The target was DhaM, the phosphoryl donor subunit of dihydroxyacetone kinase from Enterococcus.

Target sequence: MNGILLVSHSKKITDGLKEMIEEMIGTDSKASIYSLGGMEDGRLGTSATKILDGIQECKDFRNIFIFCDIGSAVLSAEVAIEMASEELLKKIMLIDAPLVEGAFTVSVQASVMNSKEDILKDILSYY

Starting nanobody, numbered sequentially along the chain: DVQLQASGGGSVQAGGSLRLSCVASQNISSFQYMGWYRQVPGSQRERVALILPLRISYAGSVEGRFTISRDNAKNSIYLQMNNLKPEDSAVYYCRAFNIYDYWGQGTQVTVSS

All structures and outcomes described here were computed, and none was measured.

## Step 1: positions 29, 33 and 53

Together, p.Ser29Leu, p.Tyr33Trp and p.Pro53Lys pushed predicted binding sharply upward. In the binder's CDR1, neither residue at 29 made lasting contact. Trp33 kept tyrosine's packing against target Leu89 but lost Ile81 and the hydrogen bond to the Ile92 backbone, which binder Gln32 took over. In CDR2, Pro53 had rested against target Glu78, whereas Lys53 formed a backbone hydrogen bond to it. No mutation could be credited individually, and all three entered the parent, the best design so far.

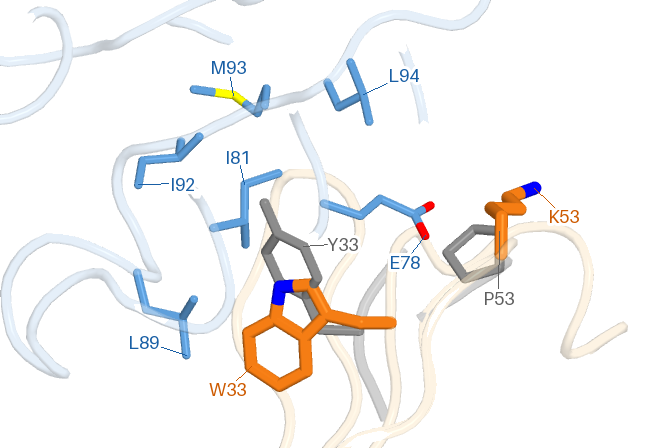
p.Tyr33Trp and p.Pro53Lys, with old side chains gray, new ones orange, and target Glu78, Ile81, Leu89 and Ile92 blue. The close-ups each come from a single predicted structure, whose polar contacts are dashed; the text follows the consensus of the predictions, so the two can differ.

## Step 2: positions 55, 99 and 100

Under p.Arg55Tyr, p.Ile99Thr and p.Tyr100Arg, the modelled interface became neither stronger nor weaker. Tyr55 in CDR2 replaced arginine's salt bridge to target Glu82 with packing, while framework Arg47 picked up the charge pairing. In CDR3, Thr99 lost isoleucine's packing against target Met93, Lys116 and Leu120, and Arg100 traded tyrosine's contacts for a salt bridge to Glu117. Gains and losses may have cancelled, and the parent stayed.

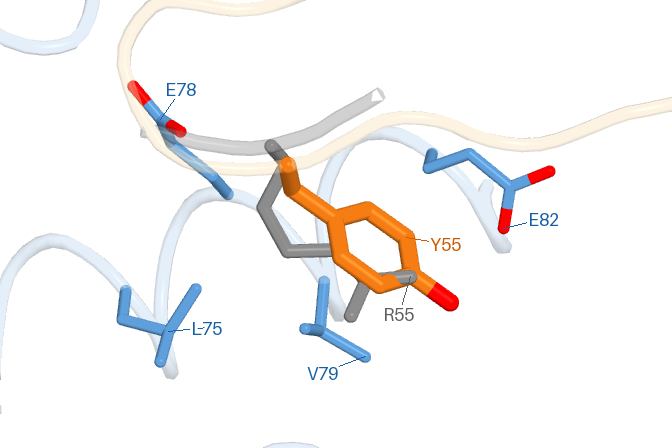
p.Arg55Tyr beside target Leu75, Glu78, Val79 and Glu82.

## Step 3: positions 95, 99 and 100

The variant with p.Arg95Asn, p.Ile99Val and p.Tyr100Leu, all in CDR3, was predicted to bind far less tightly than the parent. Neutral Asn95 lost arginine's salt bridge to target Glu86, and Leu100 lost tyrosine's hydrogen bond to Glu117, though Val99 kept most of isoleucine's contacts. The binder moved, and its Tyr37 also left Glu86. The missing polar contacts were plausible causes, and the variant was dropped.

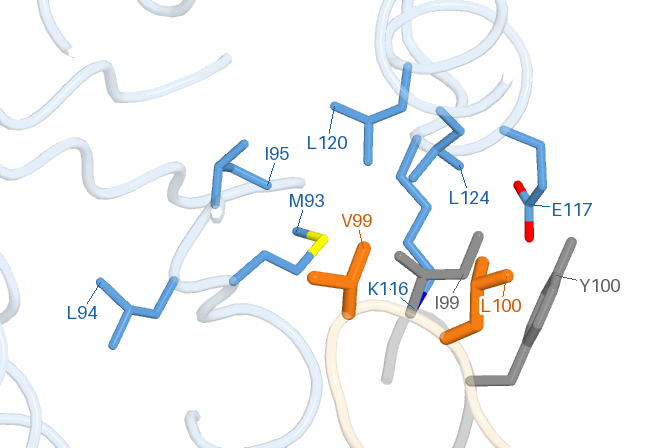
p.Ile99Val and p.Tyr100Leu near target Met93, Lys116, Glu117 and Leu120.

## Step 4: position 32

So, p.Gln32Trp versus the parent: the variant was expected to bind much more weakly, and was discarded. Gln32 in CDR1 had hydrogen-bonded to the backbone of Ile92 and Leu94, along a target strand. An amide can both donate and accept such bonds, which a bulky indole probably could not imitate. The variant had no reliable placement on the target.

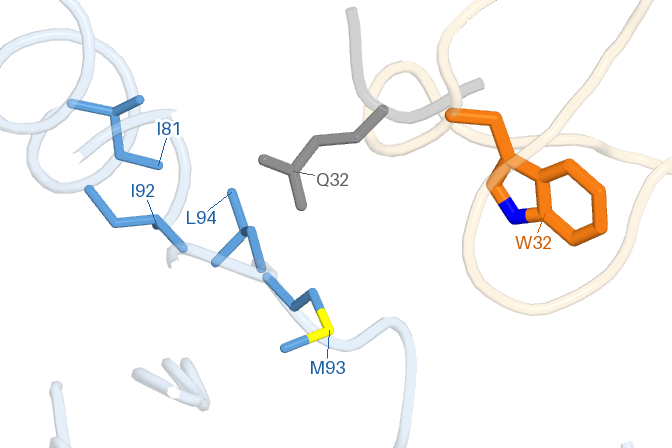
p.Gln32Trp beside target Ile92, Met93 and Leu94.

## Step 5: positions 50, 52 and 57

Against the parent, the variant with p.Leu50Ser, p.Leu52Glu and p.Ser57Gly lost heavily on predicted affinity. These CDR2 residues had faced a target helix, with Leu50 against Glu82, Leu52 against Glu78 and Ile81, and Ser57 grazing Glu82. No dependable complex emerged. Removing both leucines and bringing a negative charge toward the glutamates may have been responsible. The parent was kept.

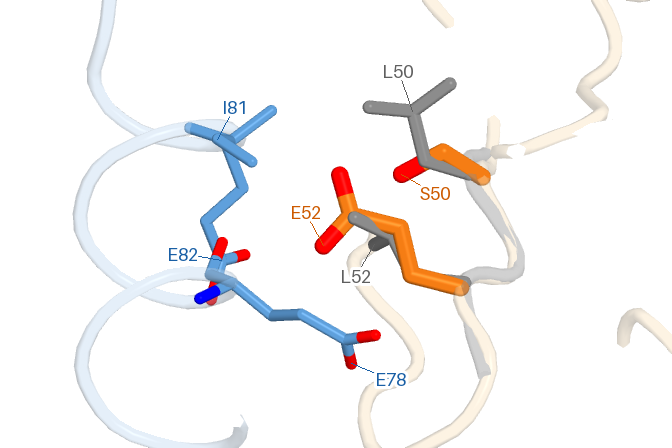
p.Leu52Glu and p.Leu50Ser, overlaid on the parent's pose, near target Glu78, Ile81 and Glu82.

## Step 6: position 101

With p.Asp101Thr, the binder was predicted to associate far less readily than the parent, which remained in place. Both side chains at this CDR3 position only brushed target Lys90, so direct contacts did not explain the drop. Binder Gln32 lost its bond to target Ile92, and binder Tyr100 left Lys116, suggesting an indirect role for the aspartate.

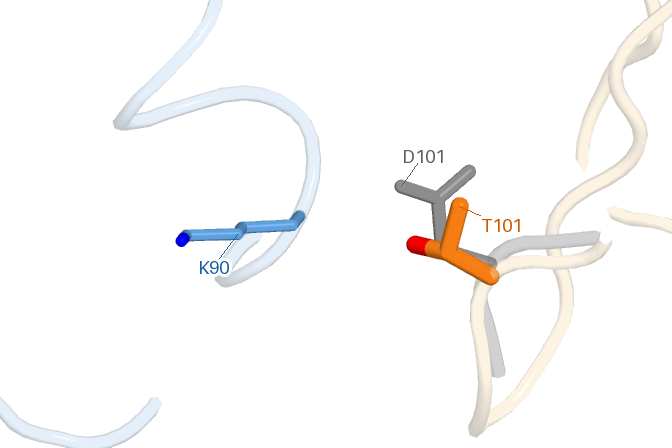
p.Asp101Thr near target Lys90.

## Step 7: position 95

Basically, p.Arg95Thr drove predicted binding steeply downward, and it was not kept. The long, positive Arg95 had paired with target Glu86, while the short, neutral threonine made no lasting contact. As in step 3, the binder settled differently and its Tyr37 lost the hydrogen bond to Glu86. This lone mutation suggested that the salt bridge helped hold the binder in position.

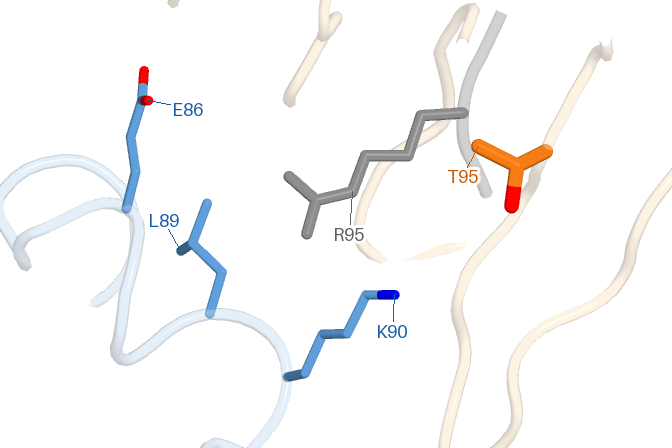
p.Arg95Thr near target Glu86, Leu89 and Lys90.

## Step 8: positions 50, 54 and 97

Under p.Leu50Asn, p.Leu54Ile and p.Phe97Trp, the modelled interface became much weaker. Asn50 left target Glu82 for a hydrogen bond to Glu86, and Trp97 in CDR3 added target Ile92 to phenylalanine's contacts with Lys90 and Met93. However, the binder was displaced, and Ile54 in CDR2 lost leucine's seat against target Val74, Leu75 and Glu78. The new contacts evidently did not compensate, and the parent stayed.

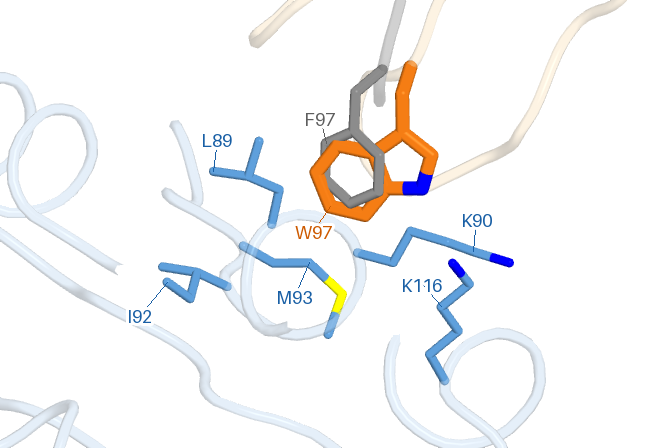
p.Phe97Trp beside target Lys90, Ile92 and Met93.

## Step 9: position 100

The p.Tyr100Arg variant was predicted to bind far less tightly than the parent and was set aside. Tyr100 had lain against target Lys116 and Glu117, hydrogen-bonding to the latter. Arg100 instead reached target Leu124, and the binder was repositioned. The same arginine had paired with Glu117 in step 2, so its behavior apparently depended on the accompanying mutations.

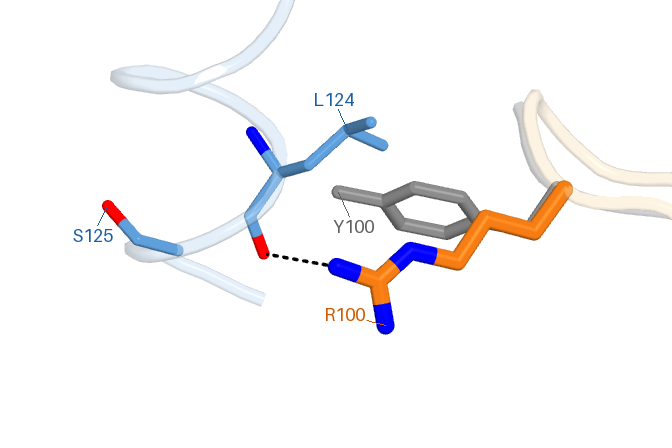
p.Tyr100Arg near target Leu124 and Ser125, with the parent overlaid on the new pose.

## Step 10: positions 33, 53 and 57

Set beside the parent, the variant with p.Trp33Leu, p.Lys53His and p.Ser57Tyr was expected to bind much more weakly. Trp33 had covered target Leu89, Lys53 had made a backbone bond to Glu78, and Ser57 had skimmed Glu82. Less bulk at 33 or crowding at 57 might have mattered, but the variant's placement was too uncertain to tell. It was dropped.

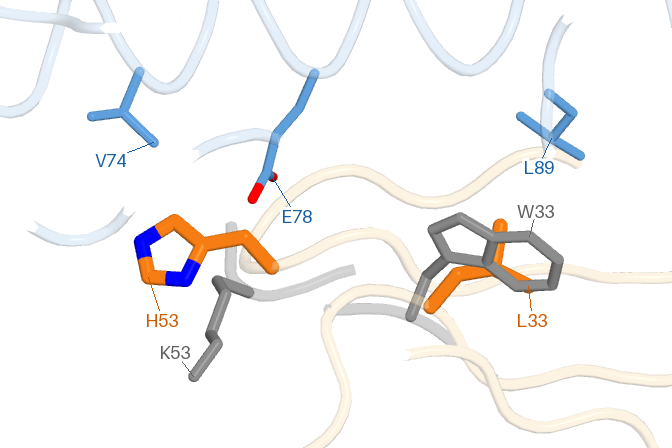
p.Trp33Leu and p.Lys53His, overlaid on the parent's pose, near target Val74, Glu78 and Leu89.

## Step 11: position 55

Against the parent, p.Arg55Leu won on predicted affinity. Leucine kept arginine's contacts with target Leu75, Glu78 and Val79, including the backbone hydrogen bond, and lay against Glu82 instead of forming a salt bridge. Binder Arg47 supplied that bridge, as in step 2. A nonpolar side chain probably suited the Leu75 and Val79 patch, while Glu82 still had a charged partner. This variant became the parent.

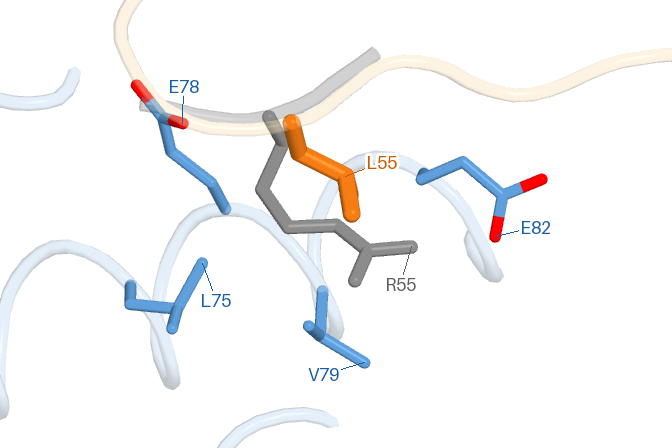
p.Arg55Leu beside target Leu75, Glu78, Val79 and Glu82.

## Step 12: positions 95, 97 and 100

With p.Arg95Leu, p.Phe97Tyr and p.Tyr100Arg, the binder was predicted to associate less readily than the parent, which was retained. Tyr97 kept phenylalanine's packing and added hydrogen bonds to target Lys116 and the backbone of Lys90 and Ile92. Yet neither Leu95 nor Arg100 held on to the target. Losing their predecessors' links to Glu86 and Glu117 probably outweighed the additions.

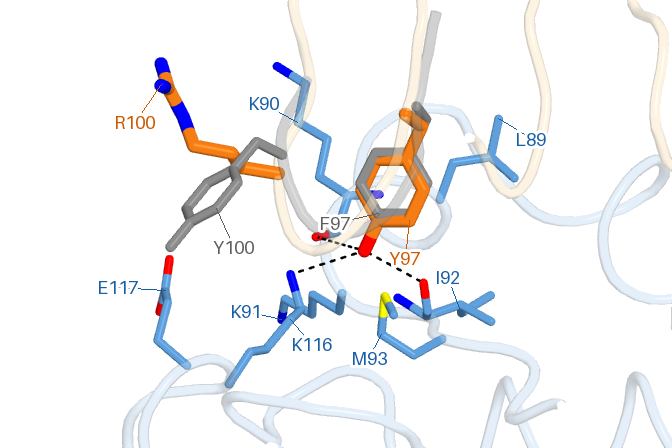
p.Phe97Tyr and p.Tyr100Arg near target Lys90, Ile92, Lys116 and Glu117.

## Step 13: positions 54, 97 and 99

In combination, p.Leu54Ile, p.Phe97Glu and p.Ile99Thr pushed predicted binding far downward. No trustworthy complex was obtained. Binder Phe97 and Ile99 had both rested on target Met93, a nonpolar surface probably ill suited to a carboxylate and a hydroxyl. Isoleucine at 54 had also accompanied the loss in step 8, but was never tested alone. The parent stayed.

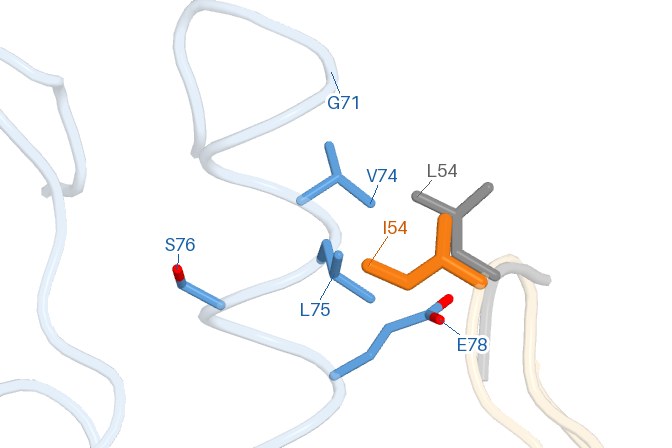
p.Leu54Ile, overlaid on the parent's pose, near target Gly71, Val74, Leu75 and Glu78.

## Step 14: position 52

Under p.Leu52His, the modelled interface became weaker, and the mutation was not kept. Histidine preserved leucine's contact with target Glu78 and added packing and a hydrogen bond to Glu82. Meanwhile, binder Arg47 lost its bond to the Glu82 backbone. The new polar contact may have come at the expense of a better one.

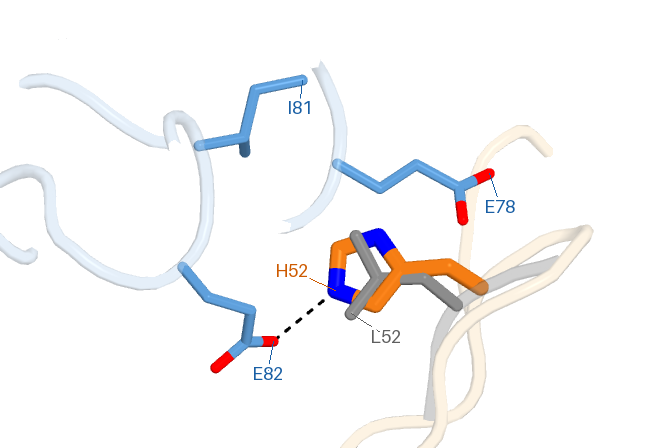
p.Leu52His beside target Glu78, Ile81 and Glu82.

## Step 15: positions 29, 33 and 55

The variant with p.Leu29Arg, p.Trp33Tyr and p.Leu55Arg was predicted to bind far less tightly than the parent and was discarded. Position 29 still made no lasting contact, and Tyr33 only grazed target Leu89, which tryptophan had covered. Arg55 reclaimed the salt bridge to target Glu82 from binder Arg47. Undoing step 11 probably contributed, though the three effects could not be separated.

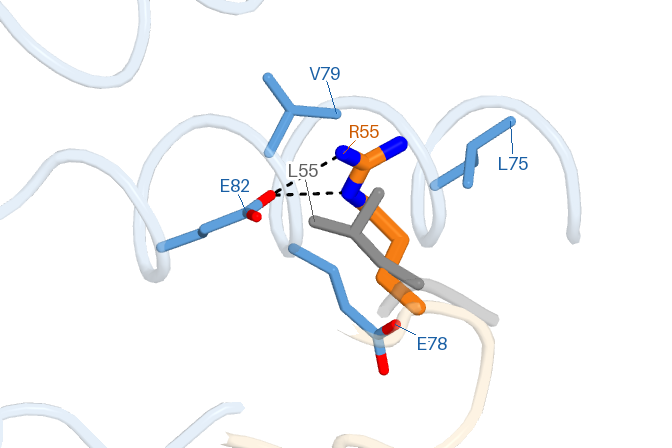
p.Leu55Arg beside target Leu75, Glu78, Val79 and Glu82.

## Step 16: positions 54, 97 and 101

So, p.Leu54Gln, p.Phe97Val and p.Asp101Asn versus the parent: the variant was expected to bind much more weakly. Its position on the target was unresolved. Polar glutamine replaced the leucine facing target Val74 and Leu75, valine replaced the ring over Lys90 and Met93, and asparagine removed a charge near Lys90. Any of these could have hurt, and none was carried forward.

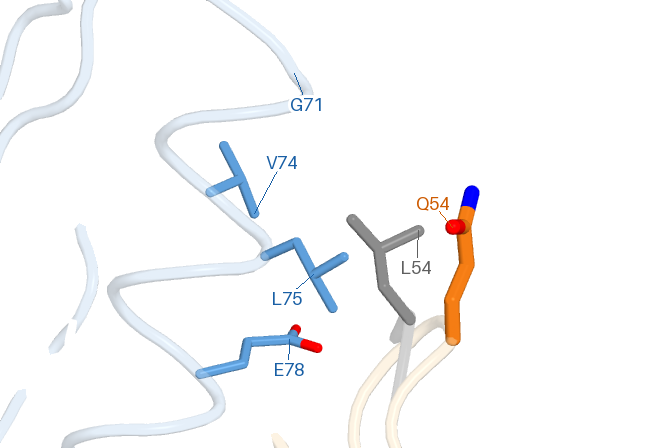
p.Leu54Gln, overlaid on the parent's pose, near target Gly71, Val74, Leu75 and Glu78.

## Step 17: positions 32, 97 and 99

Against the parent, the variant with p.Gln32Leu, p.Phe97Tyr and p.Ile99Val lost badly on predicted affinity. Leu32 still touched target Leu94 but lacked glutamine's hydrogen bonds to the strand. Tyr97 gained bonds to target Lys90 and Lys116, yet both it and Val99 left Met93. A looser hold on that strand was a likely cause, consistent with step 4. The parent stayed.

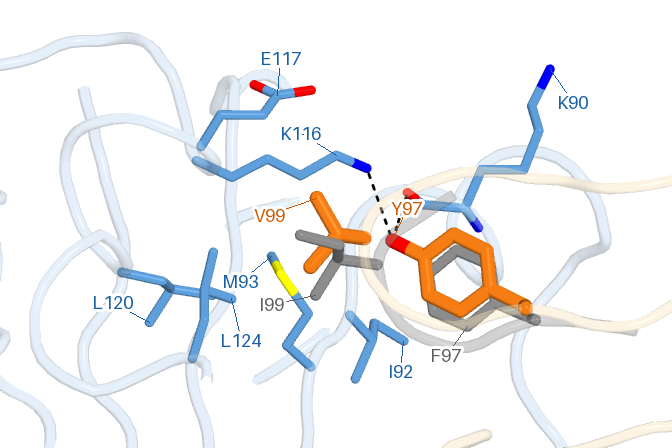
p.Phe97Tyr and p.Ile99Val near target Lys90, Met93, Lys116 and Glu117.

## Step 18: position 95

With p.Arg95Met, the binder was predicted to associate far less readily than the parent, which was kept. Methionine is long but uncharged, and it lost the salt bridge to target Glu86. New bridges from binder Lys53 to target Asp96 and from binder Asp101 to target Lys90 did not make up for it. Position 95 apparently needed charge as well as reach.

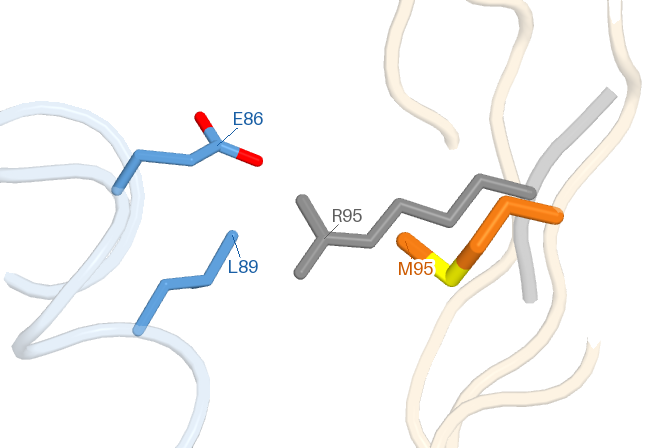
p.Arg95Met near target Glu86 and Leu89.

## What the target wanted

The best design came from step 11 and carried p.Ser29Leu, p.Tyr33Trp, p.Pro53Lys and p.Arg55Leu. It was predicted to bind far better than the start, with a confidently modelled interface.

Final sequence: DVQLQASGGGSVQAGGSLRLSCVASQNILSFQWMGWYRQVPGSQRERVALILKLLISYAGSVEGRFTISRDNAKNSIYLQMNNLKPEDSAVYYCRAFNIYDYWGQGTQVTVSS

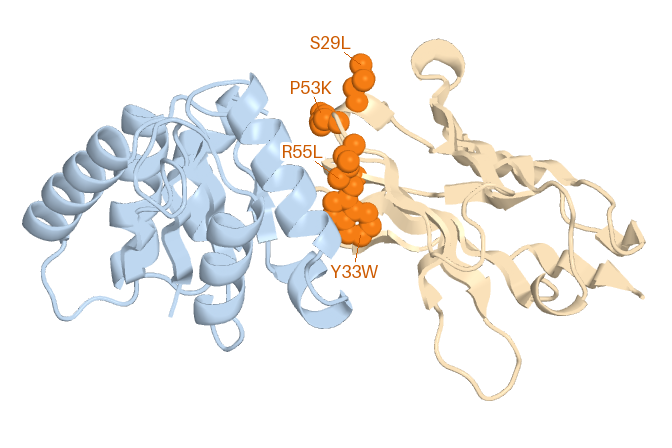
The final complex, with the target pale blue, the binder pale orange and the side chains that differ from the start as orange spheres.

Along the target helix from Val74 to Glu82, the predictions favored leucines at binder positions 52 and 55, and retained those at 50 and 54. For target Glu82 and Glu86, they favored positive partners, with binder Arg47 serving both, and Arg95 joining the hydroxyl of Tyr37 at Glu86. Every variant lacking Arg95 fared worse.

At the target's Ile92 to Leu94 strand, the predictions favored the amide of binder Gln32. Nearby, the best design had Trp33 on target Leu89 and nonpolar Phe97 and Ile99 on Met93, although these were only changed in groups. Binder Tyr100 suited target Glu117, and Asp101 mattered despite its faint contact.

The predictions argued against neutral residues at 95, hydrophobic replacements at 32, histidine at 52, and added hydrogen bonds or salt bridges that came at the cost of these established contacts.